Engineer: The target is a bacterial antibiotic biosynthesis monooxygenase.

Target sequence: MPEPLLTVVAELNAAPGKESELRDALLALIAPTRVEDGCVQYDLHESTDTPGQFVFYENWTSRDHLDRHLASPHLEAVKPRFGELLAAPPRILTYTRIG

Starting nanobody sequence, with each chain numbered sequentially: EVQLVESGGRLVRTGGSLRLSCAASGFTPSIYVIGWFRQAPGKEREVVAAIILPFGITWHADFVKGRFTISRDNAKNTVYLQMNSLKPEDTAVYYCAAGDYIPRTGGGAPIYWGQGTQVTVSS

Folding the sequences together gives this model.
């Protein structure tokens, strides 16, 4: 039986005045993430109503691949800036597709 | 049910250090984040630091970067806030909080709160 992908929804909300900087930092994660082992989908979205509110919609072949991604050089390089760039902690939820 | 009990708040001098503890129990699968807020008299409550469960990813607000560190001891089901290089501006009631997400002030979200622990930093 095919194993279901691990779906991740990550919400990131820019601190006031940091909307463009956050957008650029998140966009820079896309290319290096999409070539990682186990990355099936890694798409960045910006809210239609509120500039500076972003969502990554991600699908990974396993939790182990996600864990490696979370320790990747490209993500580690941006993490120290999240206190400055984000208004609040990111919201990161995982799902298994059931339909 | 979810219970959060803070401890460790006290009077400390400028430049000092302090560790706050949050004993957590009763978590449900809907709890994805645990963290610390603070509220000074006459000020908005504001998020200080958080750990995103189950990943262990930490986030620290810019105003405490380099001075405060959140950590977790899963064996004791306890979250800590290590506070170094304390300033009088850090004087506040510190609250442990948990929920499915934590907005900047805690408003508009289903958040479980502890009772608070007072930190006072003297000059």
């Amino acid at each position: 039986m095919p194993e279901p992908l691990l779906t991740v929804v990550a919400e990131l909300n820019a601190a006031p005045g940091k909307e463009s900087e956050l957008r650029d930092a998140l966009l820079a994660l896309i290319a290096p993430t999409r070539v990682e082992d186990g990355c099936v989908q890694y798409d960045l979205h910006e809210s239609t109503d509120t500039p500076g509110q972003f969502v990554f919609y991600e699908n990974w072949t396993s939790r182990d691949h996600l864990d490696r991604h979370l320790a990747s050089p490209h993500l580690e390089a941006v993490k120290p800036r999240f206190g400055e760039l984000l208004a609040a902690p990111p919201r990161i939820l995982t799902y298994t597709r059931i339909g | 049910e979810v219970q959060l009990v803070e401890s460790g708040g006290r009077l400390v001098r400028t430049g000092g250090s302090l560790r706050l503890s949050c004993a957590a129990s009763g978590f449900t699968p809907s709890i994805y984040v645990i963290g610390w807020f603070r509220q000074a008299p006459g000020k908005e409550r504001e998020v200080v630091a958080a750990i995103i469960l189950p990943f262990g990813i930490t986030w620290h607000a810019d105003f405490v970067k380099g001075r405060f560190t959140i950590s977790r001891d899963n064996a004791k089901n306890t979250v800590y806030l290590q506070m170094n290089s304390l300033k009088p501006e850090d004087t506040a009631v510190y609250y442990c909080a948990a929920g499915d997400y934590i907005p900047r002030t805690g408003g508009g979200a289903p958040i479980y709160w502890g009772q608070g622990t007072q930190v006072t930093v003297s000059s």

Analyst: All structures and binding outcomes here are computed predictions, not measurements.

Engineer: What does p.Arg104Ile do in the binder's CDR3?

Analyst: The mutant is a far poorer predicted binder, so the starting design remains the current lead. Arg104 only grazes target Ala87 and Ala88, yet with isoleucine the nanobody cannot be placed reliably. Such light contacts do not explain so large a loss.

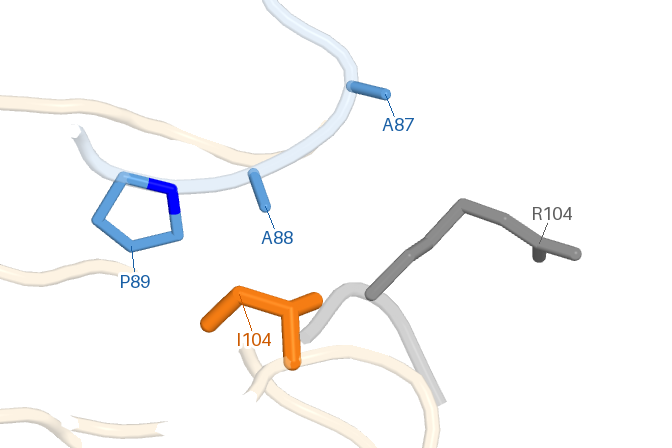
The p.Arg104Ile edit, with the old side chain gray, the new one orange, and target Ala87, Ala88 and Pro89 blue. Each close-up shows one of several predicted models, with close polar atoms joined by dashes; the text follows the consensus of the predictions, so the two can differ.

Engineer: And p.Ile102Phe, in the same loop?

Analyst: The predicted effect is positive, and this becomes the current lead. Isoleucine hardly reaches target Ala88 and Pro89, whereas phenylalanine rests against Pro89. Aromatic rings pair well with proline, so the larger, flat side chain probably suits this target loop better.

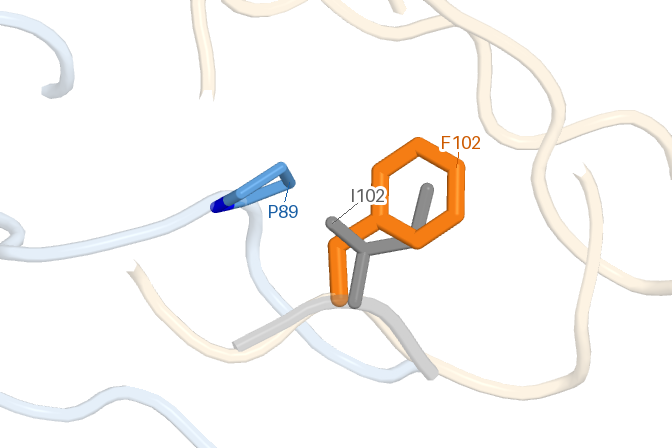
The p.Ile102Phe edit beside target Pro89.

Engineer: Keeping Phe102, what about p.Ile52Gly in CDR2?

Analyst: It scores far below the current lead. Ile52 lies against Ile92 on a target strand, and with glycine no dependable binding arrangement emerges. Removing the side chain likely leaves a hydrophobic gap and may also loosen CDR2.

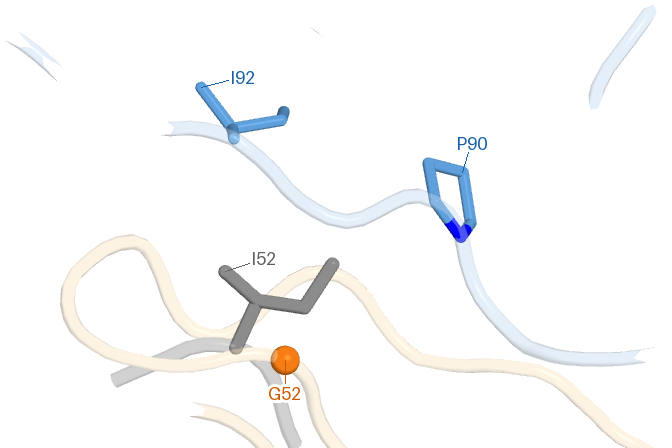
The p.Ile52Gly edit with target Pro90 and Ile92.

Engineer: How does p.Tyr32Lys in CDR1 fare?

Analyst: It is a better predicted binder, so Lys32 joins Phe102 in the current lead. Tyrosine touched target Leu93, while lysine has no consistent partner. A backbone hydrogen bond between binder Pro54 and target Arg63 also disappears. The contacts show only losses and leave the gain unexplained.

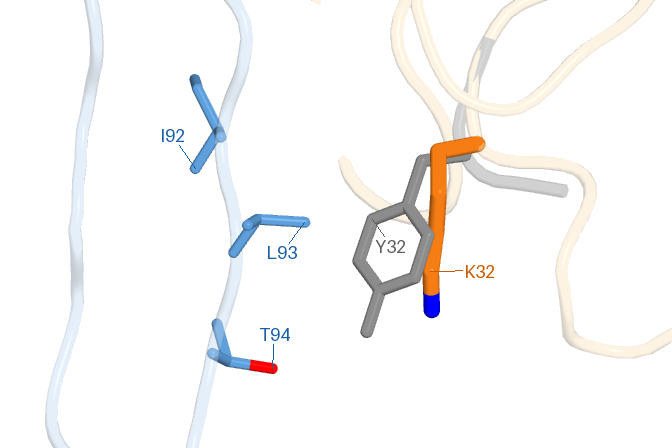
The p.Tyr32Lys edit near target Ile92, Leu93 and Thr94.

Engineer: On that background, what happens with p.Trp59Leu in CDR2?

Analyst: It is predicted to destabilize the complex greatly. Trp59 hydrogen-bonds to the backbone of target Phe82 and nestles against Phe82, Gly83, Ala88, Pro89 and Pro90, where a helix gives way to a loop. The mutant has no convincing placement, plausibly because leucine offers neither the broad ring nor its hydrogen-bond donor.

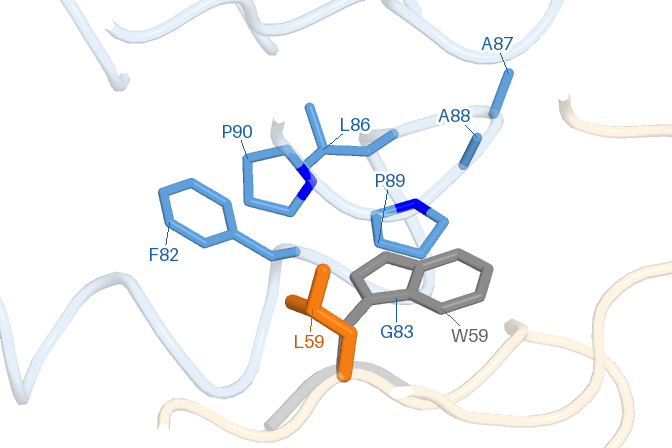
The p.Trp59Leu mutant laid onto the earlier design's pose, with target Phe82, Gly83 and Leu86 through Pro90.

Engineer: What about p.Asp100Glu in CDR3?

Analyst: The predicted effect is about neutral, and Asp100 stays. Both acids form a salt bridge with Arg91 on the target strand. That flexible arginine seems able to accommodate the extra methylene without any benefit from it.

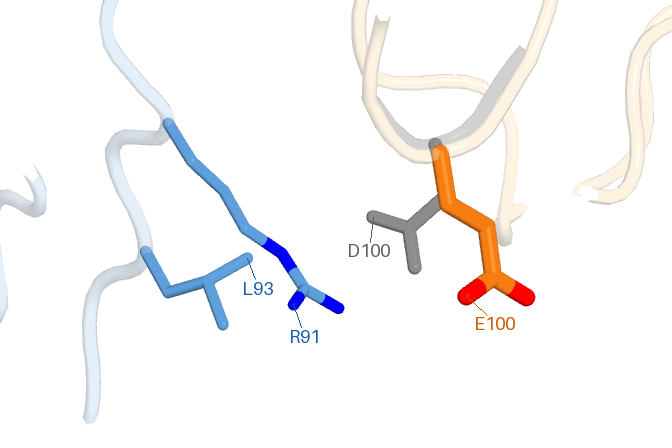
The p.Asp100Glu edit with target Arg91 and Leu93.

Engineer: How does p.Trp59Met compare with the current lead?

Analyst: It scores far below it. Methionine still meets target Phe82, Gly83, Ala88 and Pro89, but loses Pro90 and the hydrogen bond to the Phe82 backbone. A flexible hydrophobic chain apparently cannot stand in for the rigid indole, even when it reaches much of the same surface.

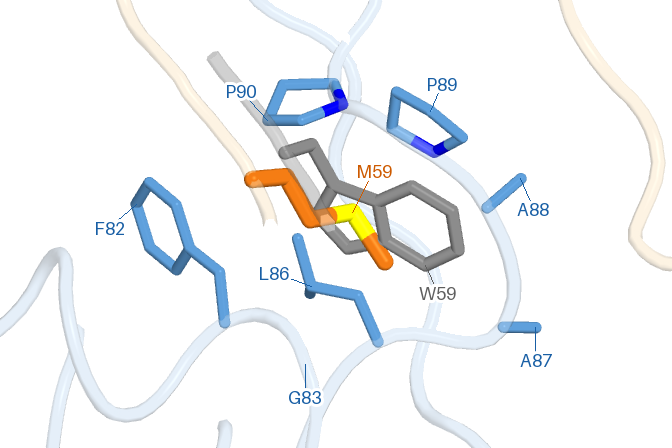
The p.Trp59Met edit among target Phe82, Gly83 and Leu86 through Pro90.

Engineer: And p.Ile57Trp, also in CDR2?

Analyst: That mutant is a poorer predicted binder, so Ile57 is kept. Isoleucine contacts Leu70 on a target helix. Tryptophan gives that up and reaches target Lys79, Phe82, Pro90 and Ile92 instead. Binder Trp59 and Ile52 already cover much of that surface, so the new ring may crowd its neighbours.

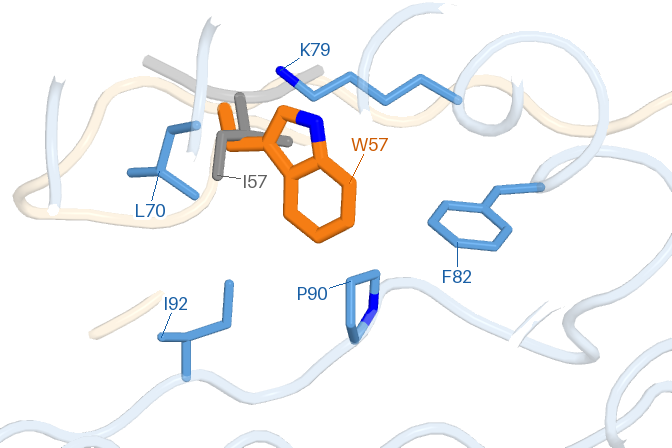
The p.Ile57Trp edit with target Leu70, Lys79, Phe82, Pro90 and Ile92.

Engineer: What is the result of p.Trp59His?

Analyst: The predicted effect is strongly negative. Histidine sits against target Leu86, Pro89 and Pro90, without tryptophan's contacts to Phe82, Gly83 and Ala88 or its hydrogen bond. Although it is aromatic and can donate a hydrogen bond, it seems too small to span both loop and helix.

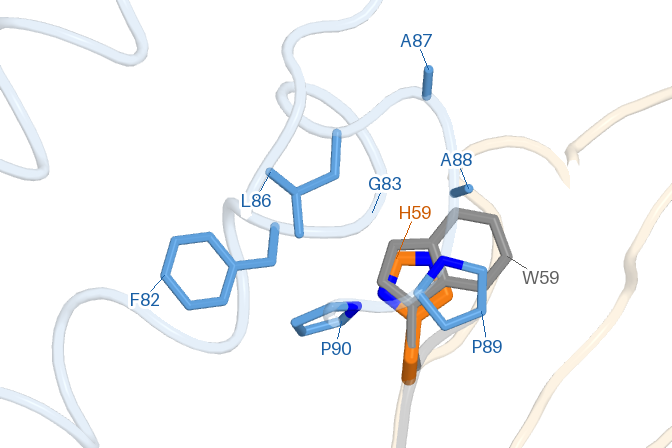
The p.Trp59His edit beside target Phe82, Gly83 and Leu86 through Pro90.

Engineer: In CDR3, what does p.Tyr101Ala do?

Analyst: It scores below the current lead. Alanine still touches target Arg91, as tyrosine does, and binder Lys32 gains a contact with target Leu93. A methyl group presumably covers less of the long arginine side chain than a ring can.

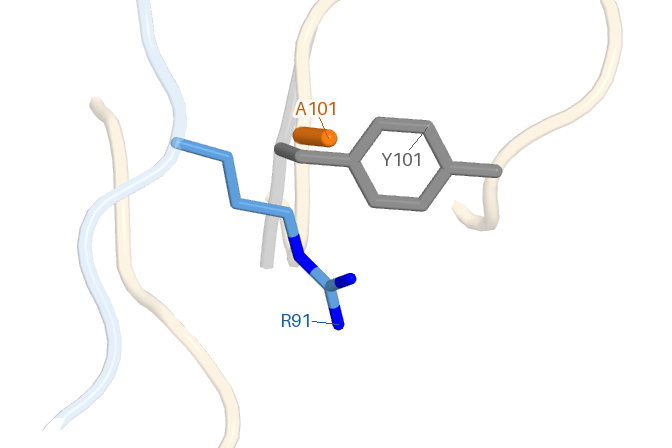
The p.Tyr101Ala edit next to target Arg91.

Engineer: And p.Tyr101Arg?

Analyst: It scores about level with the current lead, which retains Tyr101. The new arginine also lies against target Arg91, and binder Lys32 again picks up target Leu93. Arginines can stack despite their like charges. Together with the alanine mutant, this suggests that side-chain surface matters more here than aromatic character.

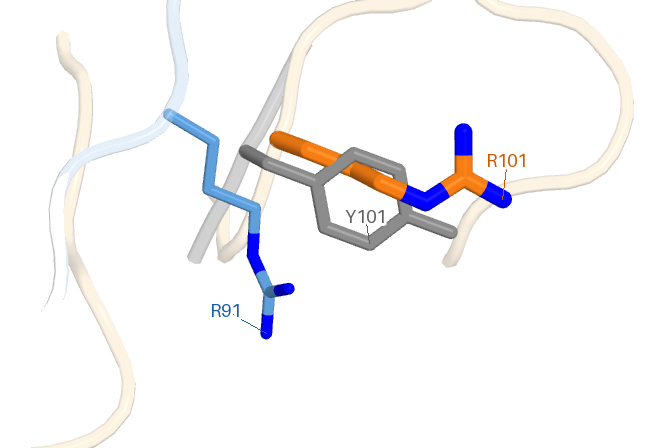
The p.Tyr101Arg edit alongside target Arg91.

Engineer: Back in CDR2, how does p.Trp59Val turn out?

Analyst: It is a much poorer predicted binder, with no well-defined position on the target. Valine's short, branched side chain cannot make tryptophan's hydrogen bond to target Phe82, and probably leaves much of the surface between Phe82 and Pro90 uncovered.

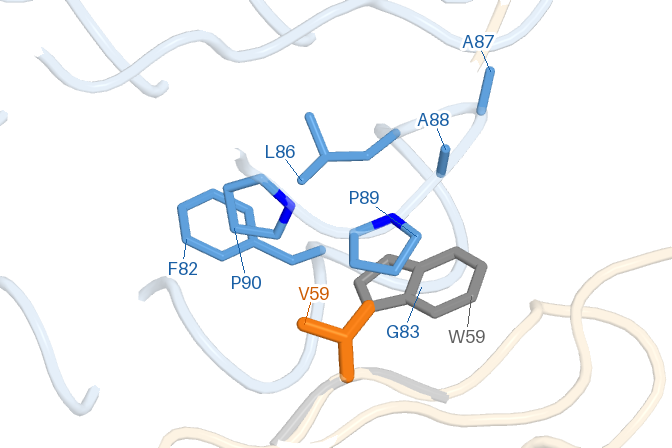
The p.Trp59Val mutant laid onto the earlier design's pose, with target Phe82, Gly83 and Leu86 through Pro90.

Engineer: What about p.Arg104Leu in CDR3?

Analyst: It is predicted to destabilize the complex, so Arg104 remains. Leucine settles against target Ala87, whereas arginine only skims Ala87 and Ala88, so the contacts do not account for the drop. Since isoleucine also lost ground, arginine's charge or its influence on the shape of CDR3 may matter.

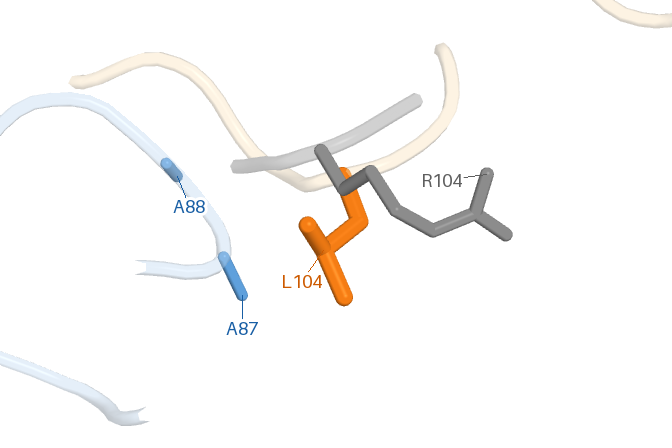
The p.Arg104Leu edit near target Ala87 and Ala88.

Engineer: What does adding a hydroxyl in CDR2 do, with p.Phe55Tyr?

Analyst: The predicted effect is negative. Phe55 bridges the target's helical Arg63, Leu66 and Leu70 and its strand residues Ile92 and Thr94. Tyrosine keeps these contacts except Ile92 and gains no hydrogen bond. Its hydroxyl may be costly to bury and may nudge the ring out of place.

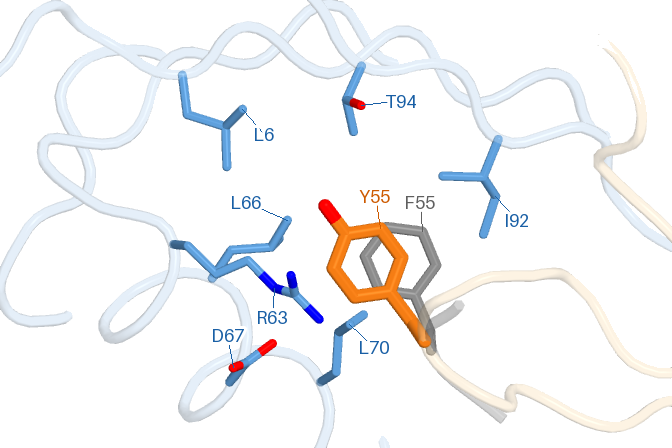
The p.Phe55Tyr edit among target residues including Arg63, Leu66, Leu70, Ile92 and Thr94.

Engineer: How does p.Ile52Trp fare?

Analyst: The mutant scores far below the current lead. Tryptophan touches target Pro90 and Ile92, just as isoleucine does, so the partners alone give no explanation. Its bulk may strain a space suited to a smaller side chain.

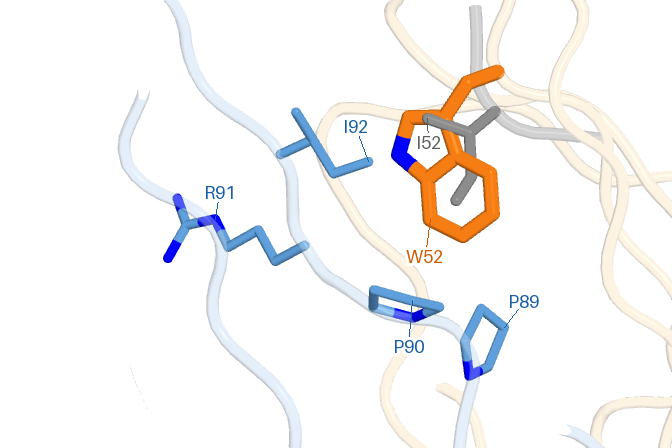
The p.Ile52Trp edit with target Pro89 through Ile92.

Engineer: And p.Ile52Phe?

Analyst: It is predicted to destabilize the complex substantially. Phenylalanine retains target Pro90 and Ile92 and adds Pro89. As with tryptophan, the ring may be too large, so touching more of the target need not mean fitting it better.

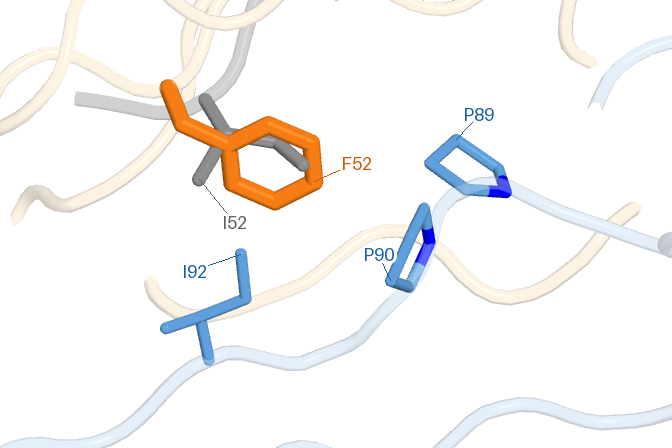
The p.Ile52Phe edit beside target Pro89, Pro90 and Ile92.

Engineer: What happens with p.Ile52Ser?

Analyst: It is a far poorer predicted binder, and Ile52 stays. Serine trades the packing against target Pro90 and Ile92 for a hydrogen bond to the Pro90 backbone. Binder Lys32 gains target Leu93, but binder Val47 loses target Pro89 and binder Ile57 loses target Leu70. The polar bond apparently cannot repay the lost hydrophobic contact.

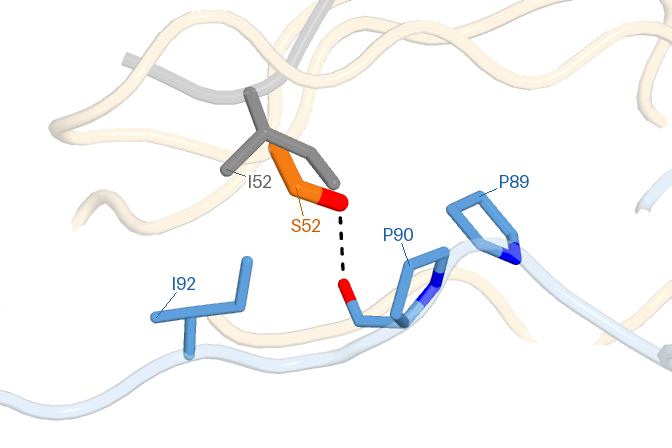
The p.Ile52Ser edit near target Pro89, Pro90 and Ile92.

Engineer: Which design ranks highest overall?

Analyst: The p.Tyr32Lys/p.Ile102Phe mutant, a far better predicted binder than the start, with a confidently modelled interface.

Its sequence: EVQLVESGGRLVRTGGSLRLSCAASGFTPSIKVIGWFRQAPGKEREVVAAIILPFGITWHADFVKGRFTISRDNAKNTVYLQMNSLKPEDTAVYYCAAGDYFPRTGGGAPIYWGQGTQVTVSS

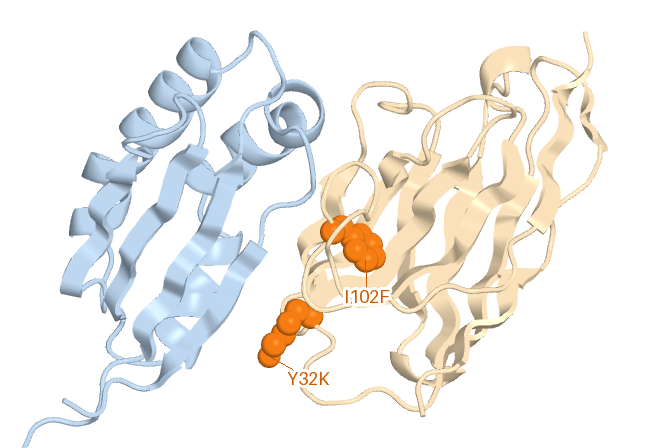
The whole complex, with the target pale blue, the binder pale orange and the p.Tyr32Lys/p.Ile102Phe side chains as orange spheres.

Engineer: What does this target want from a binder?

Analyst: The predictions favor a closely fitted, hydrophobic CDR2. Binder position 59 prefers tryptophan, which spans target Phe82 to Pro90 and hydrogen-bonds to the backbone. Position 52 prefers the mid-sized isoleucine against target Pro90 and Ile92. Every replacement tried at either position carries a large predicted cost. Binder Phe55 supplies a nonpolar ring between helix and strand, and Ile57 covers target Leu70.

In CDR3, they favor an acid at 100 and a large side chain, tyrosine or arginine, at 101, both facing target Arg91. Phenylalanine is preferred at 102, meeting target Pro89 along with binder Val47 and Ala50. Framework Asp62 also contacts target Gly83 and Glu84, though no mutant tests it. Binder Lys32 and Arg104 are favored for reasons the contacts do not reveal.

The predictions argue against shrinking Trp59 or Tyr101, putting tiny or aromatic residues at 52, adding a hydroxyl at 55, placing tryptophan at 57, and replacing Arg104 with a branched hydrophobic residue.